The target is an HTH hxlR-type domain-containing protein.

Target sequence: MEECDIQTKQYNVPVEATLEVIGGKWKVVILCLLKEGTKRFGELHRYMPSASKKMLTQQLRELEEDGLVNRSVYHQVPLKVEYSLTEQGESLRTILNLMCEWGEARIHK

Starting antibody Fv, numbered sequentially along each chain: VH: EVQLVESGGGLVQPGGSLRLSCAASGFTFSKYIMNWVRQAPGKGLEWVSWIFPDSPEAYYADSVKGRFTISRDNAKNSLSLQMNSLRDEDTAVYYCARLIVDGPGYYMDVWGQGTTVTVSS VL: DIQMTQSPSSVSASVGDRVTITCRASQGIDDNVAWYQQKPGKAPKFLIYAADTLQSGVPSRFSGSGSGTDFTLTISSLQPEDFATYYCLQDNTAPATFGGGTKVEIK

This is the structural model for those sequences.
């Protein structure tokens, strides 16, 4: 006899689970930038000048909370803070590349 | 609720020693940089020291370097400041504060109510 | 050490007035400035970091600006609960240093 599992989430299609962690205007952009290498906040913001510092800060917090982005604080003077993809964030690389390819094709039409 | 409570202040003669404590609650203490900031009577704020969470490197203002030692006990959620060779100019309210490293900078988001140190003949 | 020169040292204003407080750094610090409010007998309260980014829960009448060496805190319409001493803080270079403070008094 199988014991009933405690399940608190239901999805219509699996992509909904993906959108919970990368949905919105900025998270995919951040992930695309970080797949190219570790960056500091100012570097990310220079690629995303229409995003406010407050917005970028909040998006990075959420990505960190969802386990897609690492925030590394180096113990030195002045403090050095860097952002990078986690292993789970790296697993999105193929998806991000395909999204970029589709977007490029759309732009050049 | 995030809280910081300082204790250990008091009256001490020049050249004496005092140990301040700060009890932390409501957050994962071992994850945060912690600070001491002081305020002399009628004066502004002066940063004193900070200490890193998991590899406790510490930094000090020049005015206290060599005399004060910051320390932490992550198991007890406790921050300490050992103050030696006290001088009249060390008279102040001493605040414990949590440092947040966020986006473009760092700031002290939670402060205790302070403990008063008076260095007097 | 980086010196933060804050002005004015005090200001008298009425409820509804616009109040502007300035800080000047002795060298360039990009936008590495925070602002704090302190009421008598209380610990400082965090308002703004990175020169212009408001902490959650801070009223929108507070705003910050500046980069390089010159920074400003503005209260667009002073309220009775806003009378306090305000401090800037640089965190670009250790040790972190505070400005001398600006006392805002209600007439």
């Amino acid at each position: 006899m199988e014991e009933c599992d405690i399940q608190t989430k239901q999805y219509n299609v699996p992509v909904e689970a993906t959108l919970e962690v990368i949905g919105g205007k900025w998270k995919v952009v951040i992930l695309c930038l970080l797949k190219e290498g570790t960056k500091r906040f100012g570097e990310l913001h220079r690629y995303m000048p229409s995003a406010s510092k407050k917005m970028l800060t909040q998006q990075l917090r959420e990505l960190e909370e969802d386990g897609l982005v690492n925030r590394s604080v180096y113990h030195q003077v002045p403090l050095k803070v860097e952002y990078s993809l986690t292993e789970q964030g790296e697993s999105l690389r193929t998806i991000l590349n395909l999204m970029c390819e589709w977007g490029e094709a759309r732009i050049h039409k | 609720e995030v809280q910081l409570v300082e204790s250990g202040g008091g009256l001490v003669q020049p050249g004496g020693s005092l140990r301040l404590s700060c009890a932390a609650s409501g957050f994962t203490f071992s994850k945060y940089i912690m600070n001491w900031v002081r305020q002399a009577p009628g004066k502004g704020l002066e940063w004193v020291s900070w200490i890193f969470p998991d590899s406790p490197e510490a930094y000090y203002a020049d005015s206290v370097k060599g005399r004060f030692t910051i320390s932490r006990d992550n198991a007890k959620n406790s921050l300490s400041l050992q103050m030696n060779s006290l001088r009249d100019e060390d008279t102040a309210v001493y605040y414990c504060a949590r440092l947040i490293v966020d986006g473009p900078g760092y700031y002290m988001d939670v402060w205790g109510q302070g403990t008063t140190v008076t260095v007097s003949s | 050490d980086i010196q933060m020169t804050q002005s004015p040292s005090s200001v008298s204003a009425s409820v509804g007035d616009r109040v502007t407080i300035t800080c000047r750094a002795s060298q360039g610090i990009d936008d590495n400035v925070a602002w704090y409010q302190q009421k008598p007998g209380k610990a400082p309260k965090f308002l703004i970091y990175a020169a212009d980014t408001l902490q959650s829960g801070v009223p929108s009448r507070f705003s910050g600006s500046g980069s390089g060496t010159d920074f400003t805190l503005t209260i667009s319409s002073l309220q009775p609960e806003d009378f306090a001493t305000y401090y800037c803080l640089q965190d670009n270079t250790a040790p972190a240093t505070f400005g001398g403070g600006t006392k805002v008094e209600i007439k």

All structures and outcomes here are computed rather than measured, so every effect on binding is a prediction.

What does light-chain T53I do, at a CDR-L2 threonine that rests against target K54?

Result: The variant ranks far better than the start and becomes the running best. The isoleucine lies against target K53, and neighboring light-chain D52 gains a salt bridge to that lysine. A nonpolar side chain probably suits the lysine's hydrocarbon stem while leaving its charged tip to the aspartate.

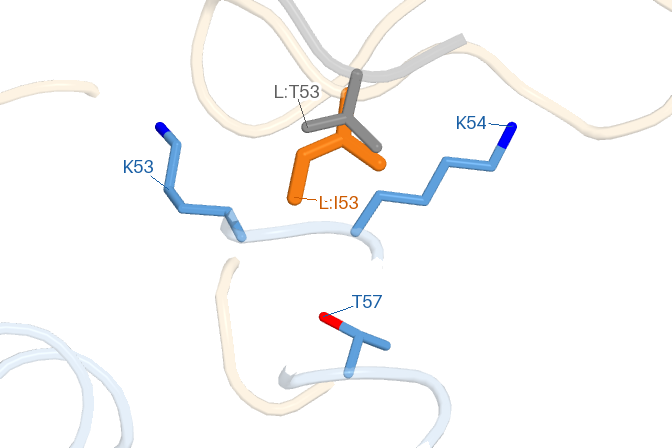
Light-chain T53I beside target K53, K54 and T57, with the old side chain gray, the new one orange and target residues blue. Here and below, any dashes link polar atoms that lie close in one sampled model; the discussion ignores those that don't recur across predictions.

Heavy-chain G103, in CDR-H3, hydrogen-bonds to target Y83 through its backbone. How does G103M fare?

Result: It ranks far worse than the running best, and the antibody can no longer be placed reliably on the target. The loop may need glycine's small size or its unusual backbone freedom.

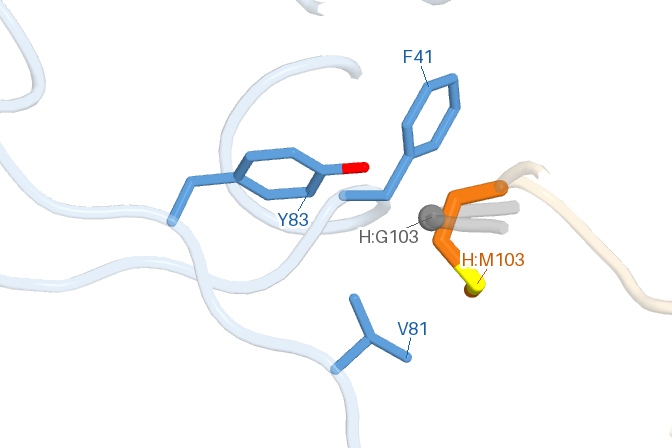
Heavy-chain G103M near target F41, V81 and Y83.

What happens when heavy-chain D102E lengthens the CDR-H3 acid that forms a salt bridge with target R61?

Result: The ranking is about the same, and the running best keeps aspartate. Glutamate makes the same bridge, suggesting that charge matters more here than exact reach.

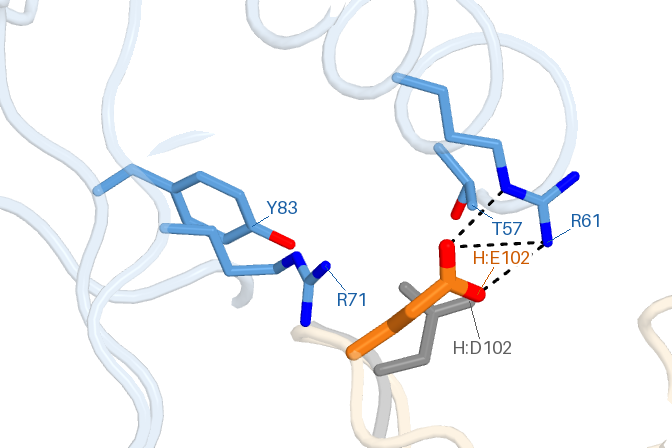
Heavy-chain D102E with target T57, R61, R71 and Y83.

Heavy-chain F52 (CDR-H2) lies against target loop residues H75, Q76 and L79, while light-chain D31 (CDR-L1) forms a salt bridge with target K53. What comes of heavy-chain F52L + light-chain D31R?

Result: The pair ranks far worse and is dropped. Leucine reaches only target H75, arginine puts a positive charge near target K53, and light-chain A50 loses its backbone hydrogen bond to that lysine. Reduced packing and charge repulsion could both contribute.

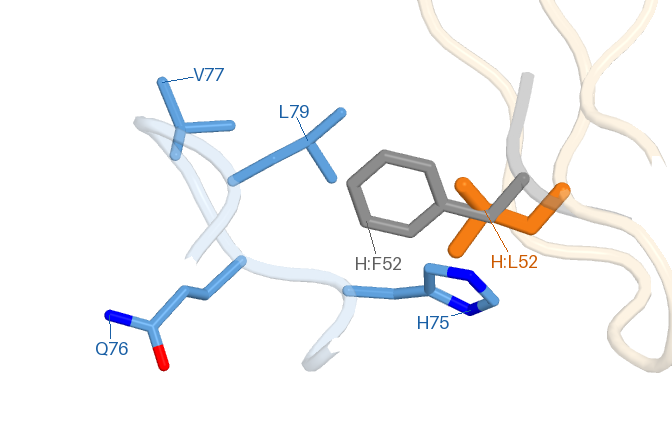
Heavy-chain F52L beside target H75, Q76, V77 and L79.

How does heavy-chain Y59W + Y107E compare, given that Y59 in CDR-H2 leans on target V77 and Y107 in CDR-H3 only grazes target R61?

Result: It ranks far worse than the running best. The modeled complex is too uncertain to supply contacts that would explain the drop or single out either substitution.

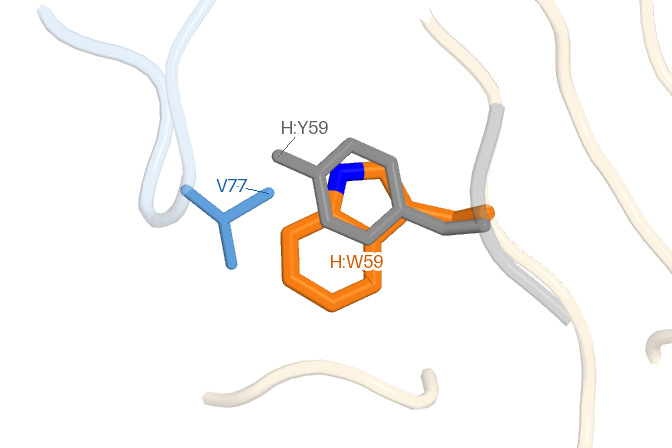
Heavy-chain Y59W near target V77, with the variant laid onto the earlier design's pose.

What if heavy-chain G103R puts arginine in place of the glycine whose backbone bonds to target Y83?

Result: This ranks far worse, with no dependable binding arrangement, so glycine stays. Since a nonpolar and a charged replacement both fare badly, bulk or backbone geometry is a likelier cause than charge.

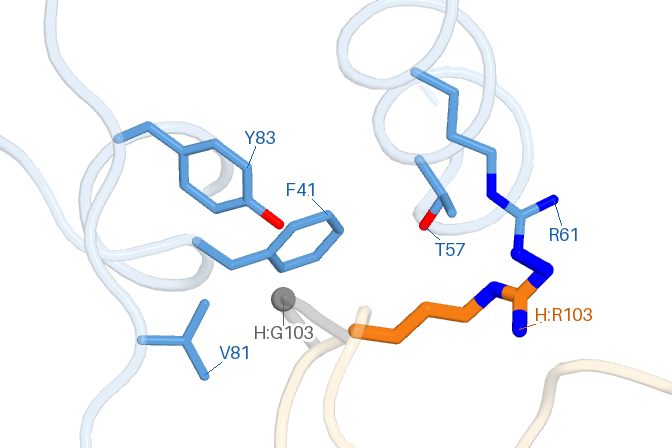
Heavy-chain G103R among target F41, T57, R61, V81 and Y83.

In CDR-H2, heavy-chain F52 contacts target H75, Q76 and L79, and heavy-chain D54 hydrogen-bonds to the same H75. What is the effect of F52H + D54G?

Result: The variant ranks far worse than the running best. The new histidine touches and hydrogen-bonds to target H75 but misses Q76 and L79, and the glycine makes no lasting contact. The new bond apparently cannot make up for what the two original side chains provide.

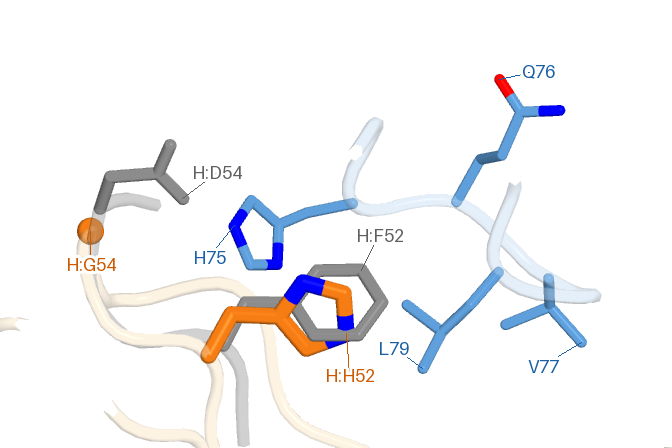
Heavy-chain F52H + D54G beside target H75, Q76, V77 and L79.

And heavy-chain F52H + D54L, which replaces that loop-contacting phenylalanine in the same way but puts leucine where aspartate bonds to target H75?

Result: It also ranks far worse and is set aside. No trustworthy pose emerges to explain why. Both variants remove the phenylalanine and the aspartate, so their roles remain entangled.

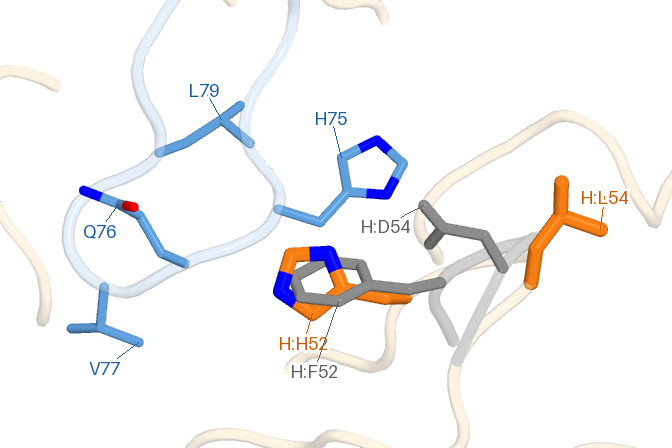
Heavy-chain F52H + D54L beside target H75, Q76, V77 and L79.

Heavy-chain Y106 (CDR-H3) sits against target L79, and light-chain A94 (CDR-L3) against target V77. Where does heavy-chain Y106N + light-chain A94T land?

Result: It ranks better, and both substitutions enter the running best. Asparagine only brushes target L79, while threonine keeps the contact with V77. These contacts do not explain the gain, though they suggest the tyrosine ring is dispensable.

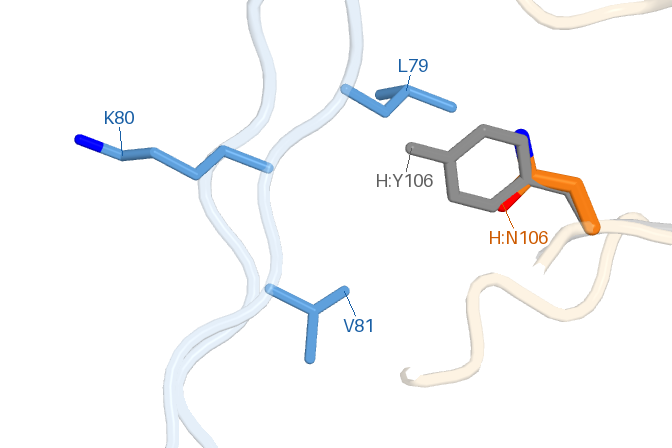
Heavy-chain Y106N near target L79, K80 and V81.

What about heavy-chain Y59F + light-chain I53D, where the tyrosine meets target V77 and the isoleucine now lies along target K53 and K54?

Result: The combination ranks far worse and is not kept. Phenylalanine still meets target V77, but aspartate hardly reaches either lysine. Lost packing at light-chain position 53 is the likelier cause, despite the complementary charge, although the missing tyrosine hydroxyl may also matter.

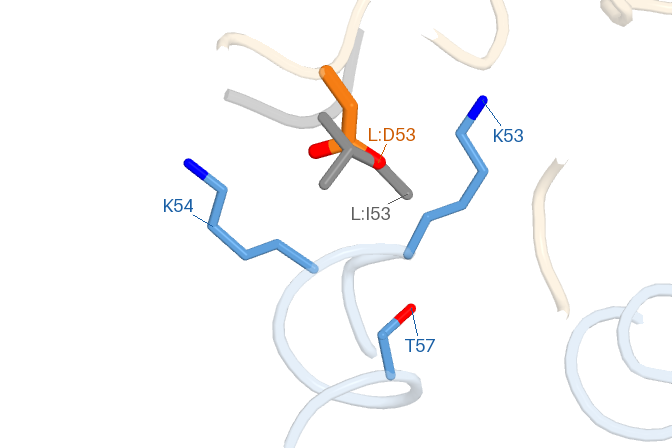
Light-chain I53D beside target K53, K54 and T57.

Heavy-chain P104 in CDR-H3 nestles against target helix residues F41 and T57, and light-chain framework residue Y49 skims target T57 and R61. How does heavy-chain P104M + light-chain Y49Q rank?

Result: Far worse than the running best. Methionine contacts target K54 and T57 but leaves F41, and glutamine only grazes R61. Heavy-chain D102 gains contact with target T57, yet heavy-chain I33 and P53 lose target H75, and heavy-chain F52 loses target Q76. These scattered changes suggest that the antibody shifts on the target.

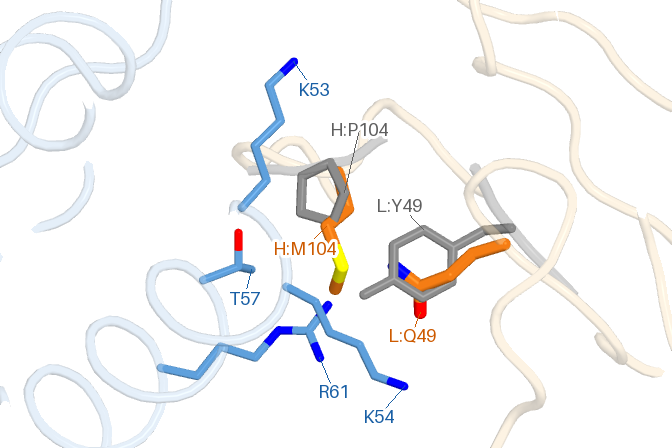
Heavy-chain P104M + light-chain Y49Q near target K53, K54, T57 and R61, with the old binder laid onto the new pose.

What does heavy-chain P104I do alone, replacing the proline that touches target F41 and T57?

Result: It ranks far worse, so proline remains. Isoleucine contacts target F41 and K53, and heavy-chain Y107 gains a hydrogen bond to target R61, but the same contacts with target H75 and Q76 disappear as in the previous variant. Proline's compact ring probably shapes CDR-H3 so that the other heavy-chain loops can seat properly.

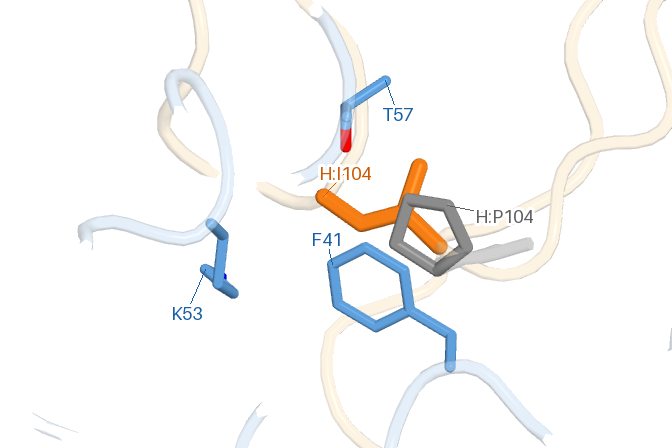
Heavy-chain P104I with target F41, K53 and T57.

Heavy-chain V101 in CDR-H3 makes a backbone hydrogen bond to target R71 and touches target V73 and L79, while light-chain I53 rests on target K53 and K54. What follows from heavy-chain V101N + light-chain I53F?

Result: The variant ranks far worse than the running best, and its placement on the target is unresolved. Asparagine may be too polar for the valine's hydrophobic neighbors, or phenylalanine too bulky beside the lysines, but neither is tested alone.

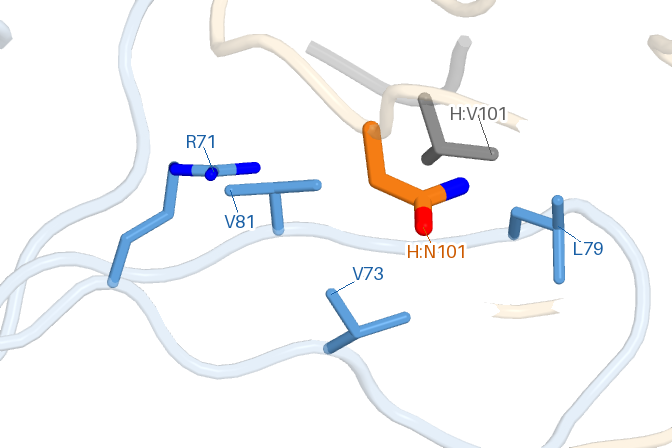
Heavy-chain V101N among target R71, V73, L79 and V81.

How does heavy-chain G103V + light-chain T93F fare, changing the glycine bonded to target Y83 and a CDR-L3 threonine in faint contact with target V77?

Result: The ranking is far worse, no reliable complex is predicted, and neither substitution is kept. This fits the earlier glycine replacements, though the phenylalanine could add a penalty of its own.

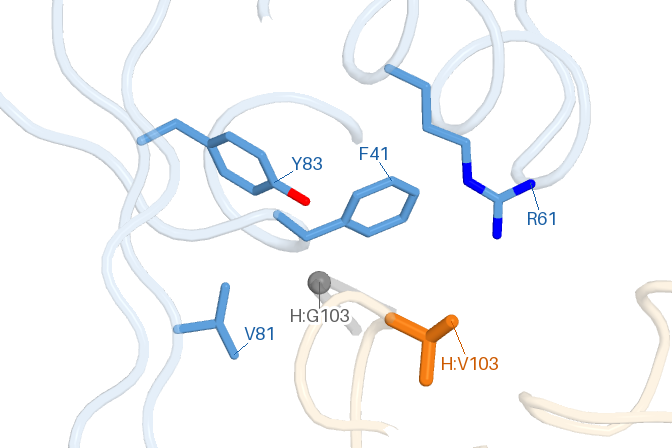
Heavy-chain G103V near target F41, R61, V81 and Y83, with the variant laid onto the earlier design's pose.

In the running best, heavy-chain D54 no longer has a stable target contact, while light-chain D31 still pairs with target K53. What does heavy-chain D54G + light-chain D31K bring?

Result: It ranks far worse, and both aspartates stay. Glycine makes no stable contact either, and the new lysine sits close to target K53. As with arginine at this position, trading a salt bridge for repulsion is a plausible cause, though neither variant isolates it.

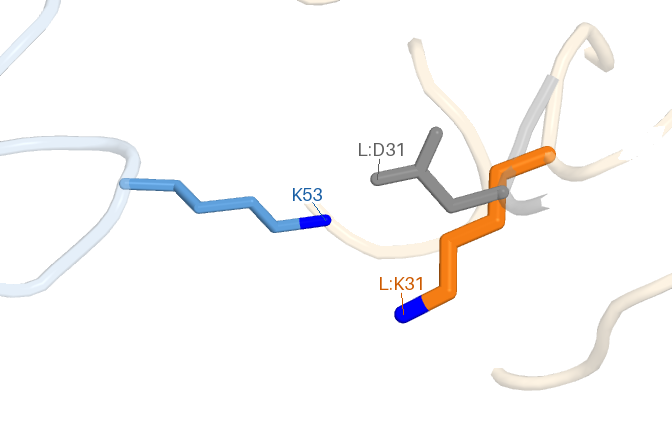
Light-chain D31K beside target K53.

What happens in CDR-L3 with light-chain D91A + T94A, where the aspartate has no consistent target partner and the threonine touches target V77?

Result: The variant ranks better and becomes the running best. Light-chain A91 lightly touches target L79, and the restored A94 keeps contact with target V77. Between them, light-chain N92 gains a backbone-to-backbone hydrogen bond with target L79, and light-chain T93 settles against target P78. Removing a charge may let CDR-L3 approach this nonpolar loop, but the two substitutions cannot be credited separately.

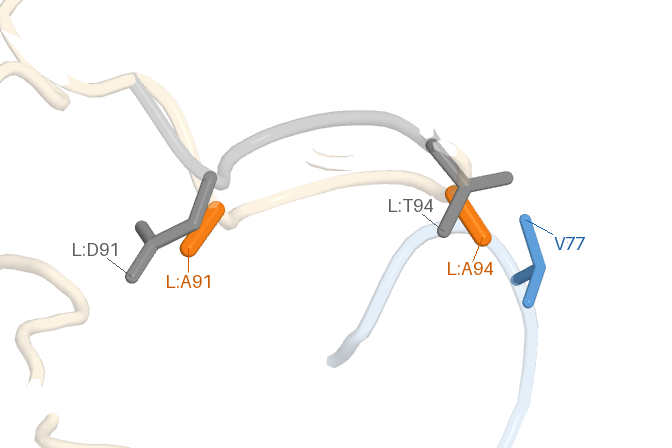
Light-chain D91A + T94A with target V77.

The best design overall carries heavy-chain Y106N and light-chain T53I + D91A. It ranks far better than the start, and its interface is predicted with confidence.

Final sequence: VH: EVQLVESGGGLVQPGGSLRLSCAASGFTFSKYIMNWVRQAPGKGLEWVSWIFPDSPEAYYADSVKGRFTISRDNAKNSLSLQMNSLRDEDTAVYYCARLIVDGPGNYMDVWGQGTTVTVSS VL: DIQMTQSPSSVSASVGDRVTITCRASQGIDDNVAWYQQKPGKAPKFLIYAADILQSGVPSRFSGSGSGTDFTLTISSLQPEDFATYYCLQANTAPATFGGGTKVEIK

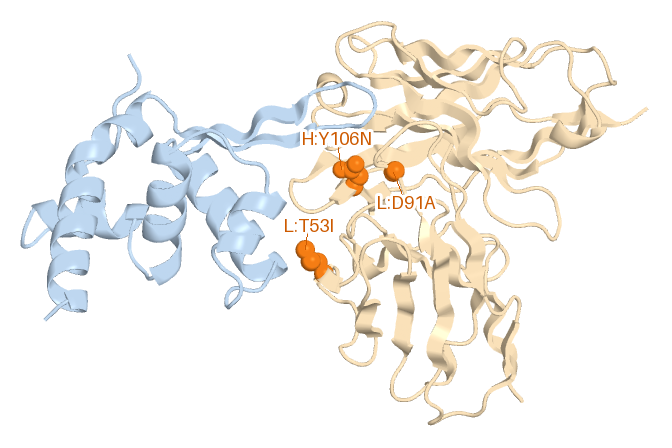
The whole final complex, with the target pale blue, the binder pale orange and side chains that differ from the start as orange spheres.

What, then, does this target want from a binder?

Around the target loop from H75 to L79, the predictions favor mostly nonpolar and aromatic cover. Heavy-chain I33, W50, F52, P53 and Y59 supply it, joined by light-chain T93, a small residue at light-chain 94 and the backbone of light-chain N92. The best design also has smaller, uncharged residues at light-chain 91 and heavy-chain 106, each tested only in a pair.

In CDR-H3, the predictions favor heavy-chain V101 against target R71, V73 and L79, either acid at heavy-chain 102 for target R61, and heavy-chain G103 and P104 near target Y83 and F41. At target K53 and K54, they favor the aliphatic light-chain I53, with light-chain D31 and D52 and the backbone of light-chain A50 engaging target K53.

The clearest changes to avoid are replacements of heavy-chain G103 or P104 with larger side chains. Paired substitutions also argue, less directly, against a positive charge at light-chain 31, aspartate at light-chain 53 and the loss of phenylalanine at heavy-chain 52.